The target was the putative monooxygenase YcnE from Bacillus: MIVLQAYIKVKPEKREEFLSEAQSLVQHSRAEEGNAQYDLFEKVGEENTFVMLEKWKDEAAMKFHNETAHFQGFVAKGKELLSAPLDVVRTELSE

The starting design was an antibody Fv, with its heavy (H:) and light (L:) chains each numbered sequentially: VH: QVQLQESGPGLVKPSQTLSLTCSFSGFSFTNSIIRLGWIRQPSGKGLEWLAYIDPSGIKYYNPSLKSRLTISKDTSKNQVSLKITSVTAADTAVYFCARTELFYDDYWGQGTLVTVSS VL: DIQMTQSTSSLSASVGDRVTITCRASQRIHNGLAWYQQKPGKAVKLLIYYAKYLDSGVPSRFSGSGSGTDYTLTISSLQQEDFATYFCQQDRNDTVTFGQGTKLEIK

In silico complex, binder last:
């Protein structure tokens, strides 16, 4: 089991567009067979700061996800929507 | 500011092992979206990707060269290294260190020329 | 392996011209394509990612288009600093391949 915590800082003027794109990303990512969790959270007290909490069964599941149109399209738009580069922390669980 | 600096032997004899080092600065090699690796360009030819390594130590190799390639990192020295075994004249090229943010090489070093000659 | 083909290895043009450089993938790559600019003595520069988005600081005269297997880089009005070699790249399946390059020269 692989856990990703993707820290996301969004440009204030892009908030609505980001939330729309993120909702689509979450919906399509949860439909992937290898996905165990895909949830977006906003930091209390710090508007436009988010974390995407992801759980993937294995490396093959993450590789499949990284090649999907919904993931690649979202990442490509990220340079327009985000105020800082994505910061992703990876943790491997021994399950 | 992101900087990538290649270091190599300049000249290597056929059948020997070519060793390259990339020293990097201006970013932390802890973010899982970042990969570091190597691309080469033979004189008058196109670009050929060789390998990438991520902060967790996961390695990606060009399948046609995989049996000859070893990529490694030393996070304490901010270095990524590549070895190519059993070199021939076909391995003569400029070797670039590159940083990938997810899928695209957004920073490249200046390159270092390696000549394979007897 | 996905092979990337740039059918033109060298192209001559004048300042002010509209220039189009093409790239064909051996199979569908779902817009996972980038364009790079290389000049002698300079670091290679990313121009276009995901087939159509400009990297930061890239002039608006550059644009990318295409889908499936056929992709293009367009320079709407060529400037003197645009004489360079241009490469396309795909990154599918954790393998990376480049086109052989198109050198853009002064006519």
């Amino acid at each position: 089991m692989i856990v990703l915590q993707a820290y996301i800082k969004v440009k204030p003027e892009k908030r609505e567009e980001f939330l729309s794109e993120a909702q689509s990303l979450v919906q399509h990512s949860r439909a992937e067979e290898g996905n165990a969790q895909y949830d977006l959270f906003e930091k209390v007290g710090e508007e436009n700061t988010f974390v995407m909490l992801e759980k993937w069964k294995d490396e093959a599941a993450m590789k499949f996800h990284n090649e999907t149109a919904h993931f690649q399209g979202f990442v490509a738009k990220g340079k327009e929507l985000l105020s800082a580069p994505l910061d992703v922390v990876r943790t491997e669980l021994s399950e | 500011q992101v900087q990538l600096q290649e270091s190599g032997p300049g000249l290597v004899k056929p059948s020997q092992t070519l060793s390259l080092t990339c020293s990097f600065s201006g970013f932390s090699f802890t973010n899982s979206i970042i990969r570091l690796g190597w691309i080469r360009q033979p004189s008058g030819k196109g670009l050929e990707w060789l390998a990438y390594i991520d902060p967790s130590g996961i390695k990606y190799y060009n399948p046609s060269l995989k049996s000859r390639l070893t990529i490694s990192k030393d996070t304490s020295k901010n270095q990524v290294s590549l070895k190519i075994t059993s070199v021939t004249a076909a391995d003569t090229a400029v070797y670039f260190c590159a940083r990938t943010e997810l899928f695209y090489d957004d920073y490249w070093g200046q390159g270092t020329l390696v000549t394979v000659s007897s | 392996d996905i092979q990337m083909t740039q059918s033109t290895s060298s192209l001559s043009a004048s300042v002010g011209d509209r220039v189009t450089i093409t790239c064909r993938a051996s199979q569908r790559i779902h817009n996972g394509l980038a364009w790079y600019q290389q000049k002698p003595g300079k670091a290679v520069k990313l121009l276009i990612y995901y087939a159509k988005y400009l990297d930061s600081g890239v002039p608006s005269r550059f644009s990318g288009s295409g889908s499936g297997t056929d992709y293009t880089l367009t320079i709407s009005s060529l400037q003197q600093e645009d004489f360079a070699t241009y490469f396309c790249q795909q990154d599918r399946n954790d393998t990376v391949t480049f086109g052989q390059g198109t050198k853009l020269e002064i006519k």

All structures and binding effects described here were predicted by computation, and none was measured in a laboratory.

The first variant carried H:I33F in CDR-H1, and its predicted affinity was much lower than that of the start. The isoleucine had rested against L86 and V88 (residues without a prefix belong to the target). The variant could not be placed reliably, but a rigid ring may have been too bulky for this hydrophobic spot.

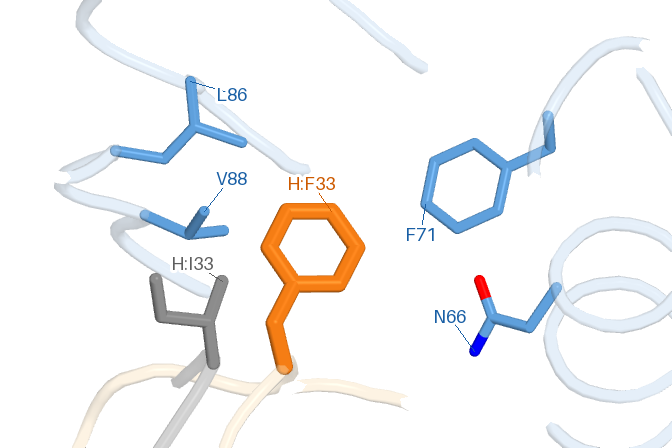
H:I33F near target N66, F71, L86 and V88, with the old side chain gray, the new one orange and target residues blue. Throughout, dashed lines are the polar contacts of just the one model drawn; the text counts only contacts that most of the models share.

L:Y49D, a framework edit, lowered predicted affinity. The tyrosine had lain against A76 and K79 and hydrogen bonded to the A76 backbone. The new contacts were uncertain, although a short carboxylate would probably replace neither the ring's surface nor its hydroxyl donor.

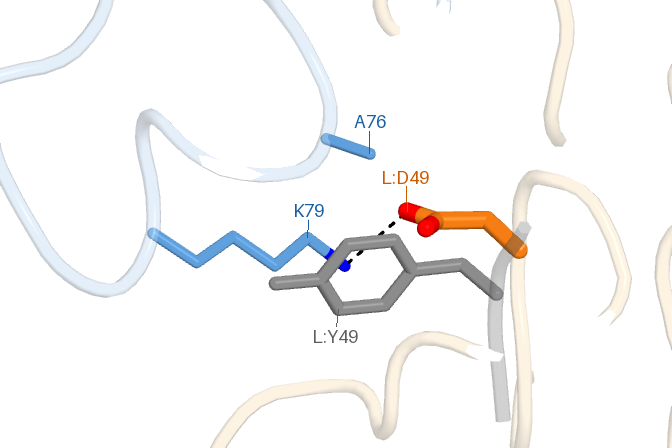
L:Y49D with target A76 and K79.

With H:I58F in CDR-H2, predicted affinity was also lower. The isoleucine had only grazed E59 and R90, and the variant gave no dependable structure, so the contacts did not explain the loss.

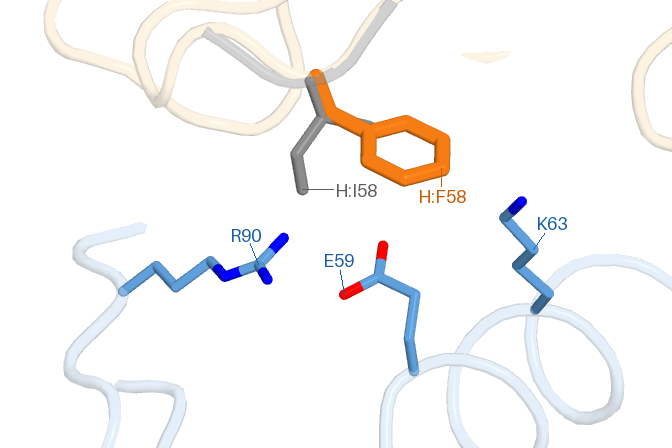
H:I58F with target E59, K63 and R90.

L:N93Y in CDR-L3 gave lower predicted affinity. The asparagine had hydrogen bonded to E67 through its backbone, which tyrosine could in principle also do. With the variant's placement in doubt, the cause remained open.

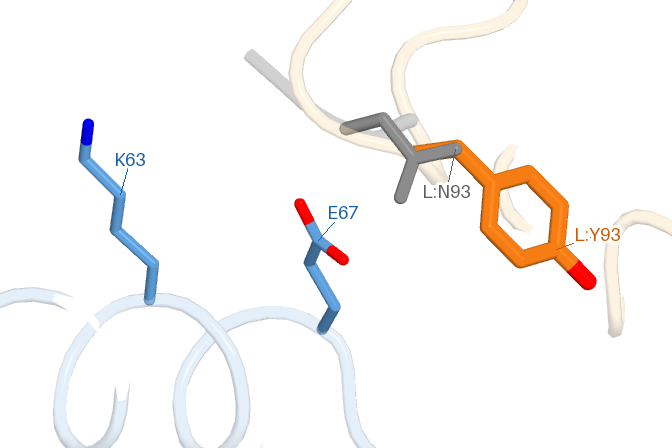
L:N93Y with target K63 and E67.

H:S32T added one methyl group to CDR-H1, and predicted affinity fell. The serine had sat against V88 on a target strand, making a backbone-to-backbone hydrogen bond and a second bond to the V88 backbone. Threonine's branching next to the main chain may have disturbed this pairing, though the model was too uncertain to show it.

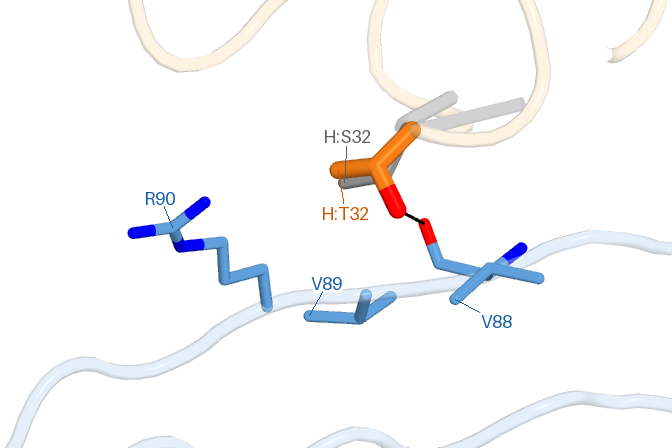
H:S32T with target V88, V89 and R90.

H:L102F in CDR-H3 raised predicted affinity. Leucine had touched only V75, whereas phenylalanine reached F71, V75 and L86. The broader ring apparently covered more of this hydrophobic patch, and the variant became the best design so far.

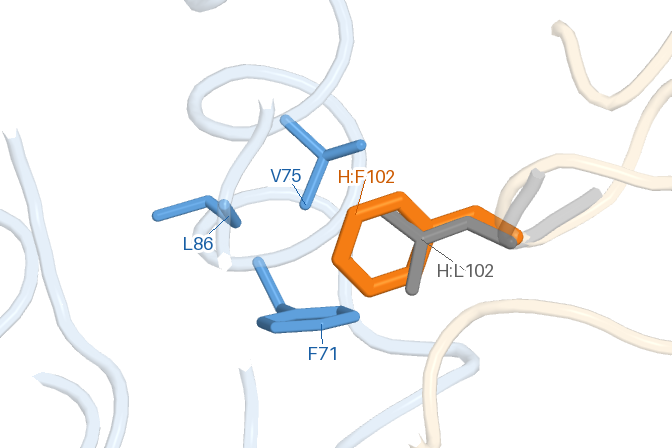
H:L102F with target F71, V75 and L86.

On that design, H:N31L/H:S56D made predicted affinity much lower. In CDR-H1, H:N31 had contacted D87 and hydrogen bonded to the backbone of L86 and V88, which a leucine side chain cannot do. In CDR-H2, H:S56 had merely brushed R90. Losing those bonds was a plausible cause, but the edits came together and yielded no reliable structure.

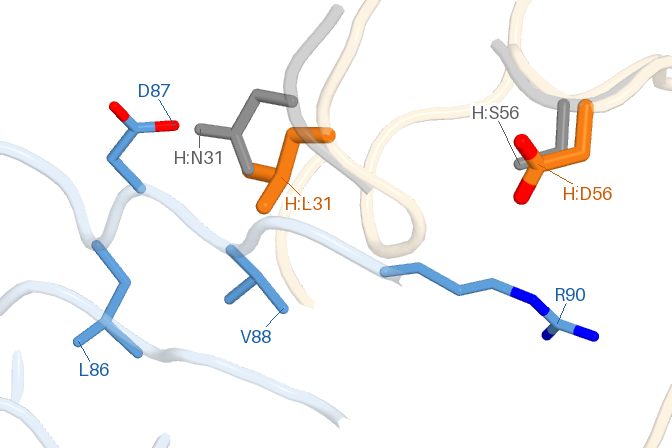
H:N31L/H:S56D laid onto the earlier design's pose, with target L86, D87, V88 and R90.

L:D55A in CDR-L2 left predicted affinity about the same and was not kept. A salt bridge to K79 gave way to a marginal contact. The bridge evidently added little, perhaps because pairing two charges also costs them favorable interactions with water.

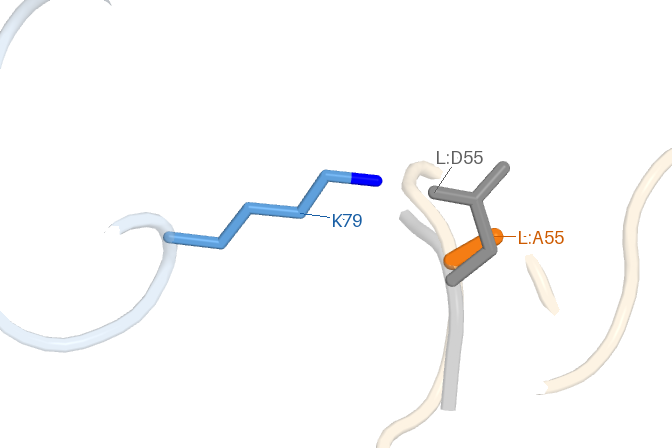
L:D55A with target K79.

For the CDR-L3 pair L:R92L/L:D94R, predicted affinity was far lower. L:R92 had leaned on E67 and hydrogen bonded to its backbone, while L:D94 had formed a salt bridge with K63 despite lying near the like-charged E67. The new arrangement was unresolved. Removing a hydrogen bond donor and putting a positive charge beside K63 could each have contributed.

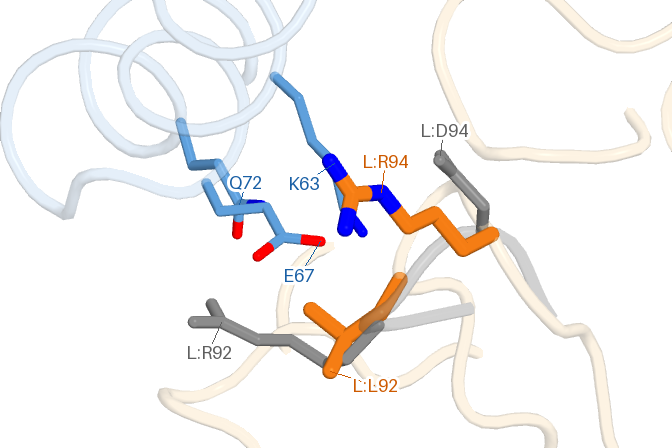
L:R92L/L:D94R laid onto the earlier design's pose, with target K63, E67 and Q72.

L:Y49D was tried again, now alongside H:F102, and predicted affinity was much lower than for the best design so far. Again no trustworthy structure emerged. The tyrosine's contacts with A76 and K79 seemed to matter even with better packing in CDR-H3.

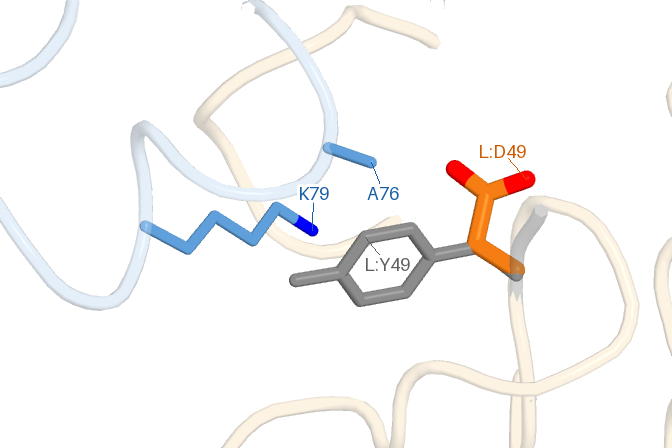
L:Y49D laid onto the earlier design's pose, with target A76 and K79.

H:N31G sharply lowered predicted affinity. Glycine removed the side chain that had met D87 and the backbone of L86 and V88, and it may also have loosened the loop. Although the variant's contacts were uncertain, this single edit supported the view that the asparagine anchored CDR-H1.

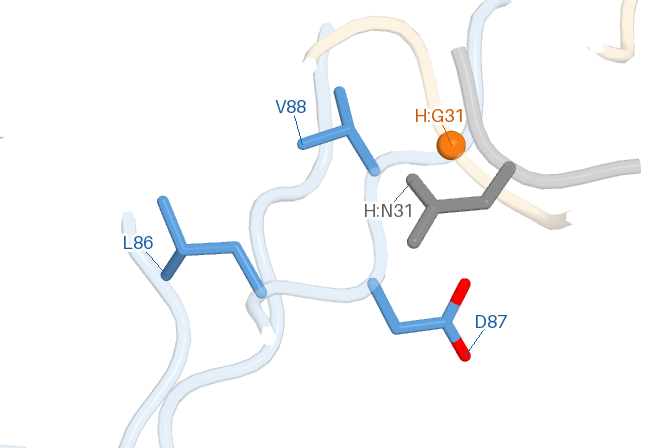
H:N31G with target L86, D87 and V88.

Repeating L:N93Y on the best design so far again gave lower predicted affinity. This time the model was interpretable: tyrosine lay against E67, but the backbone hydrogen bond was gone, as was the packing of L:R92 on E67 and L:D94 on K63. The ring appeared to fit at its neighbors' expense.

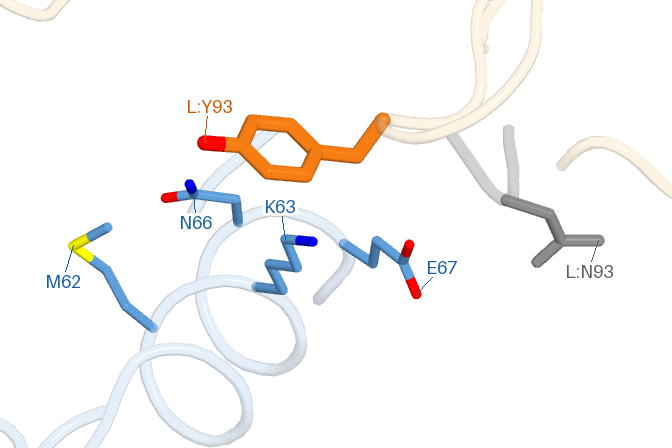
L:N93Y with target M62, K63, N66 and E67, the old binder laid onto the new pose.

The CDR-H3 pair H:F102Y/H:D105I gave much higher predicted affinity. Tyrosine touched F71, V75 and L86 just as phenylalanine had, and position H:105 made no stable target contact before or after, so the contacts did not account for the gain. The added hydroxyl, the lost charge or a change in loop shape might have been responsible. Neither edit could be credited alone, and both were carried forward.

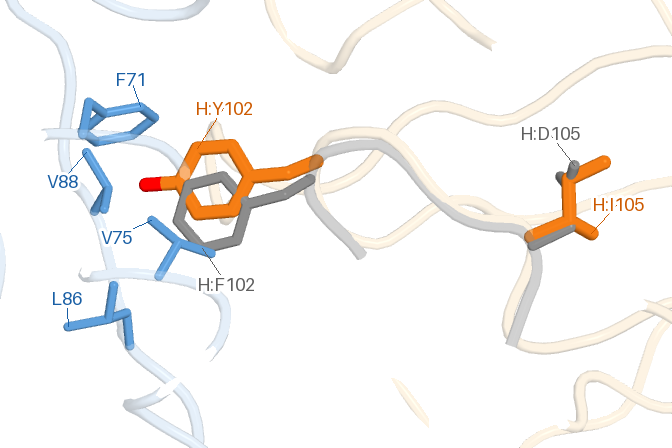
H:F102Y/H:D105I with target F71, V75, L86 and V88.

H:F103D, in the same loop, raised predicted affinity further and was kept. Phenylalanine had rested on N66, F71 and Q72, while aspartate held no lasting contact, and the binder shifted on the target. H:E101 gained a salt bridge and H:Y104 a hydrogen bond, both with K79, and L:H30 came against E67. Meanwhile, H:I33 lost L86, and L:Y50 lost G73 and A76. The benefit probably came from this rearrangement as a whole.

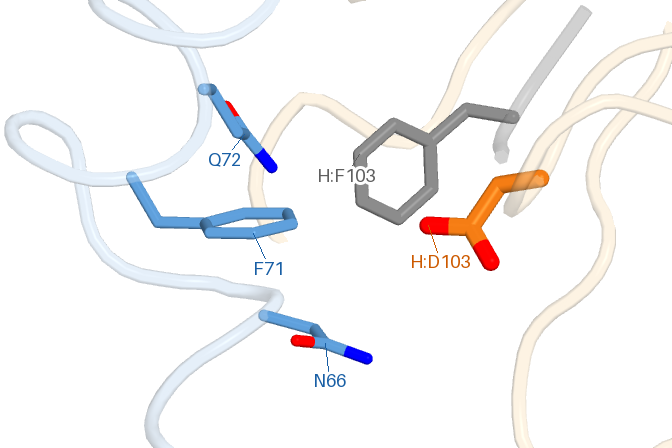
H:F103D with target N66, F71 and Q72.

With L:G32I in CDR-L1, predicted affinity was higher again, making this the best design so far. Glycine had scarcely reached Q72, and isoleucine only skimmed E67 and Q72. Such faint contacts explained little, but replacing a flexible glycine may have steadied the loop.

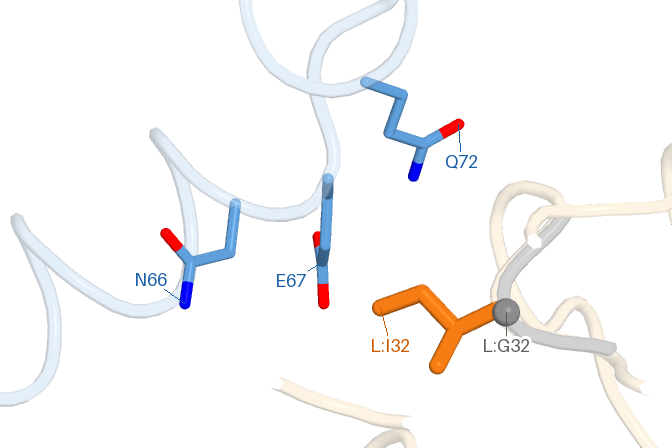
L:G32I with target N66, E67 and Q72.

H:S32A left predicted affinity essentially unchanged and was not adopted. Alanine lost serine's second hydrogen bond to V88, but it kept the backbone-to-backbone bond and packed against that residue. The hydroxyl therefore seemed dispensable in this design.

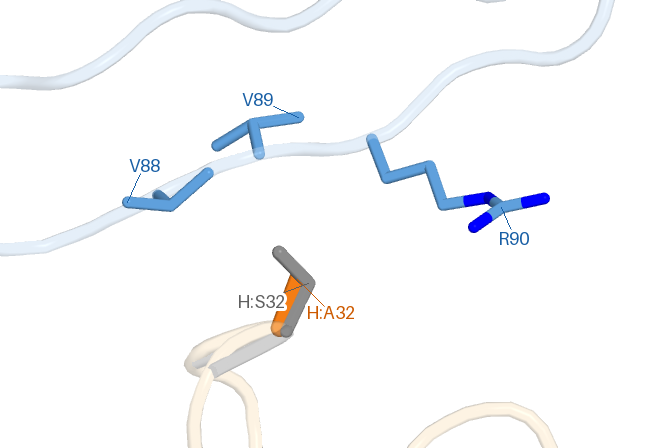
H:S32A with target V88, V89 and R90.

H:S32F likewise made no appreciable difference to predicted affinity, so serine stayed. Phenylalanine preserved only the main-chain hydrogen bond and lay against V88 and R90. Size alone was thus unlikely to explain the earlier threonine result, which may have reflected branching or the different design in which it was tested.

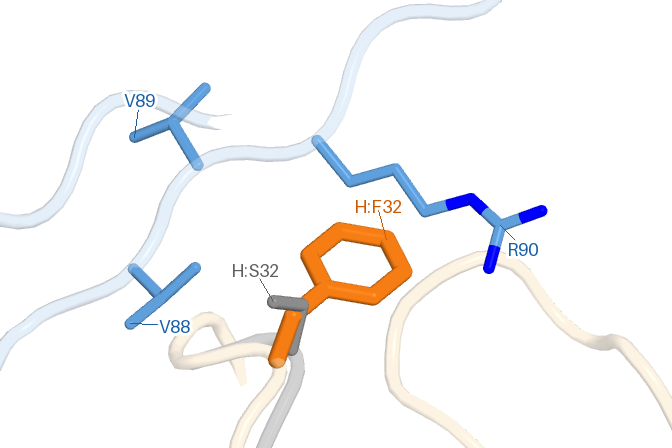
H:S32F with target V88, V89 and R90.

L:Y53T in CDR-L2 resulted in lower predicted affinity. Tyrosine had covered G73 and A76, whereas threonine reached only A76. The hydrogen bond from H:Y104 to K79 and the contact of L:Y49 with A76 also disappeared, suggesting that the ring helped seat both chains against the target helix.

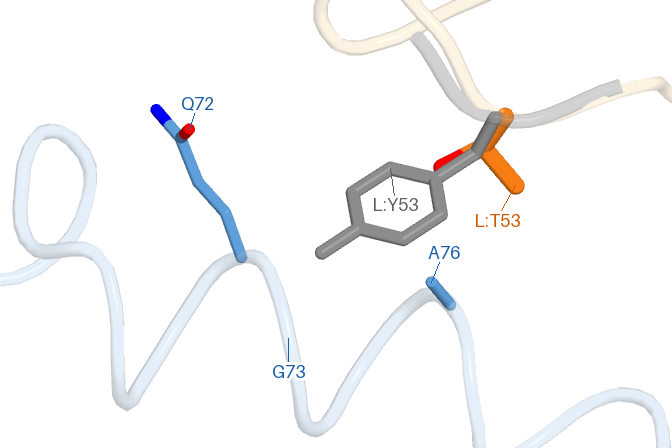
L:Y53T with target Q72, G73 and A76.

The best design overall carried H:L102Y/H:F103D/H:D105I/L:G32I relative to the start, with a confidently modelled interface and much higher predicted affinity: VH: QVQLQESGPGLVKPSQTLSLTCSFSGFSFTNSIIRLGWIRQPSGKGLEWLAYIDPSGIKYYNPSLKSRLTISKDTSKNQVSLKITSVTAADTAVYFCARTEYDYIDYWGQGTLVTVSS VL: DIQMTQSTSSLSASVGDRVTITCRASQRIHNILAWYQQKPGKAVKLLIYYAKYLDSGVPSRFSGSGSGTDYTLTISSLQQEDFATYFCQQDRNDTVTFGQGTKLEIK

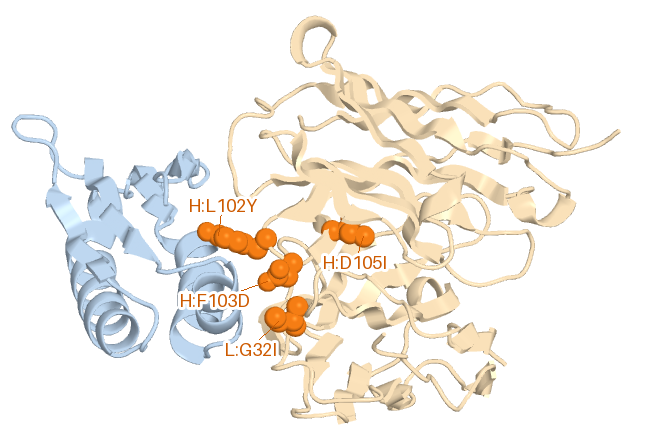
The final complex, with the target pale blue, the binder pale orange and the side chains that differ from the start as orange spheres.

Taken together, the predictions favored a binder that hydrogen bonded to the target's backbone at L86 and V88 and laid aromatic rings along the helix from F71 to K79. On the strand side, this meant asparagine at H:31, backbone pairing at H:32, and isoleucine rather than phenylalanine at H:33. On the helix, it meant an aromatic residue at H:102 against F71 and V75, and tyrosines at L:49 and L:53 around A76. Polar contacts completed the modelled interface: H:E101 and H:Y104 with K79, L:R92 with E67, and L:N93 with K63. Residues with little direct contact also counted, with aspartate favored at H:103, isoleucine at L:32, and isoleucine at H:105 in combination with H:Y102.

The predictions argued against shortening the tyrosines at L:49 and L:53, removing the amide at H:31, placing threonine at H:32, introducing rings at H:33, H:58 or L:93, and combining L:R92L with L:D94R.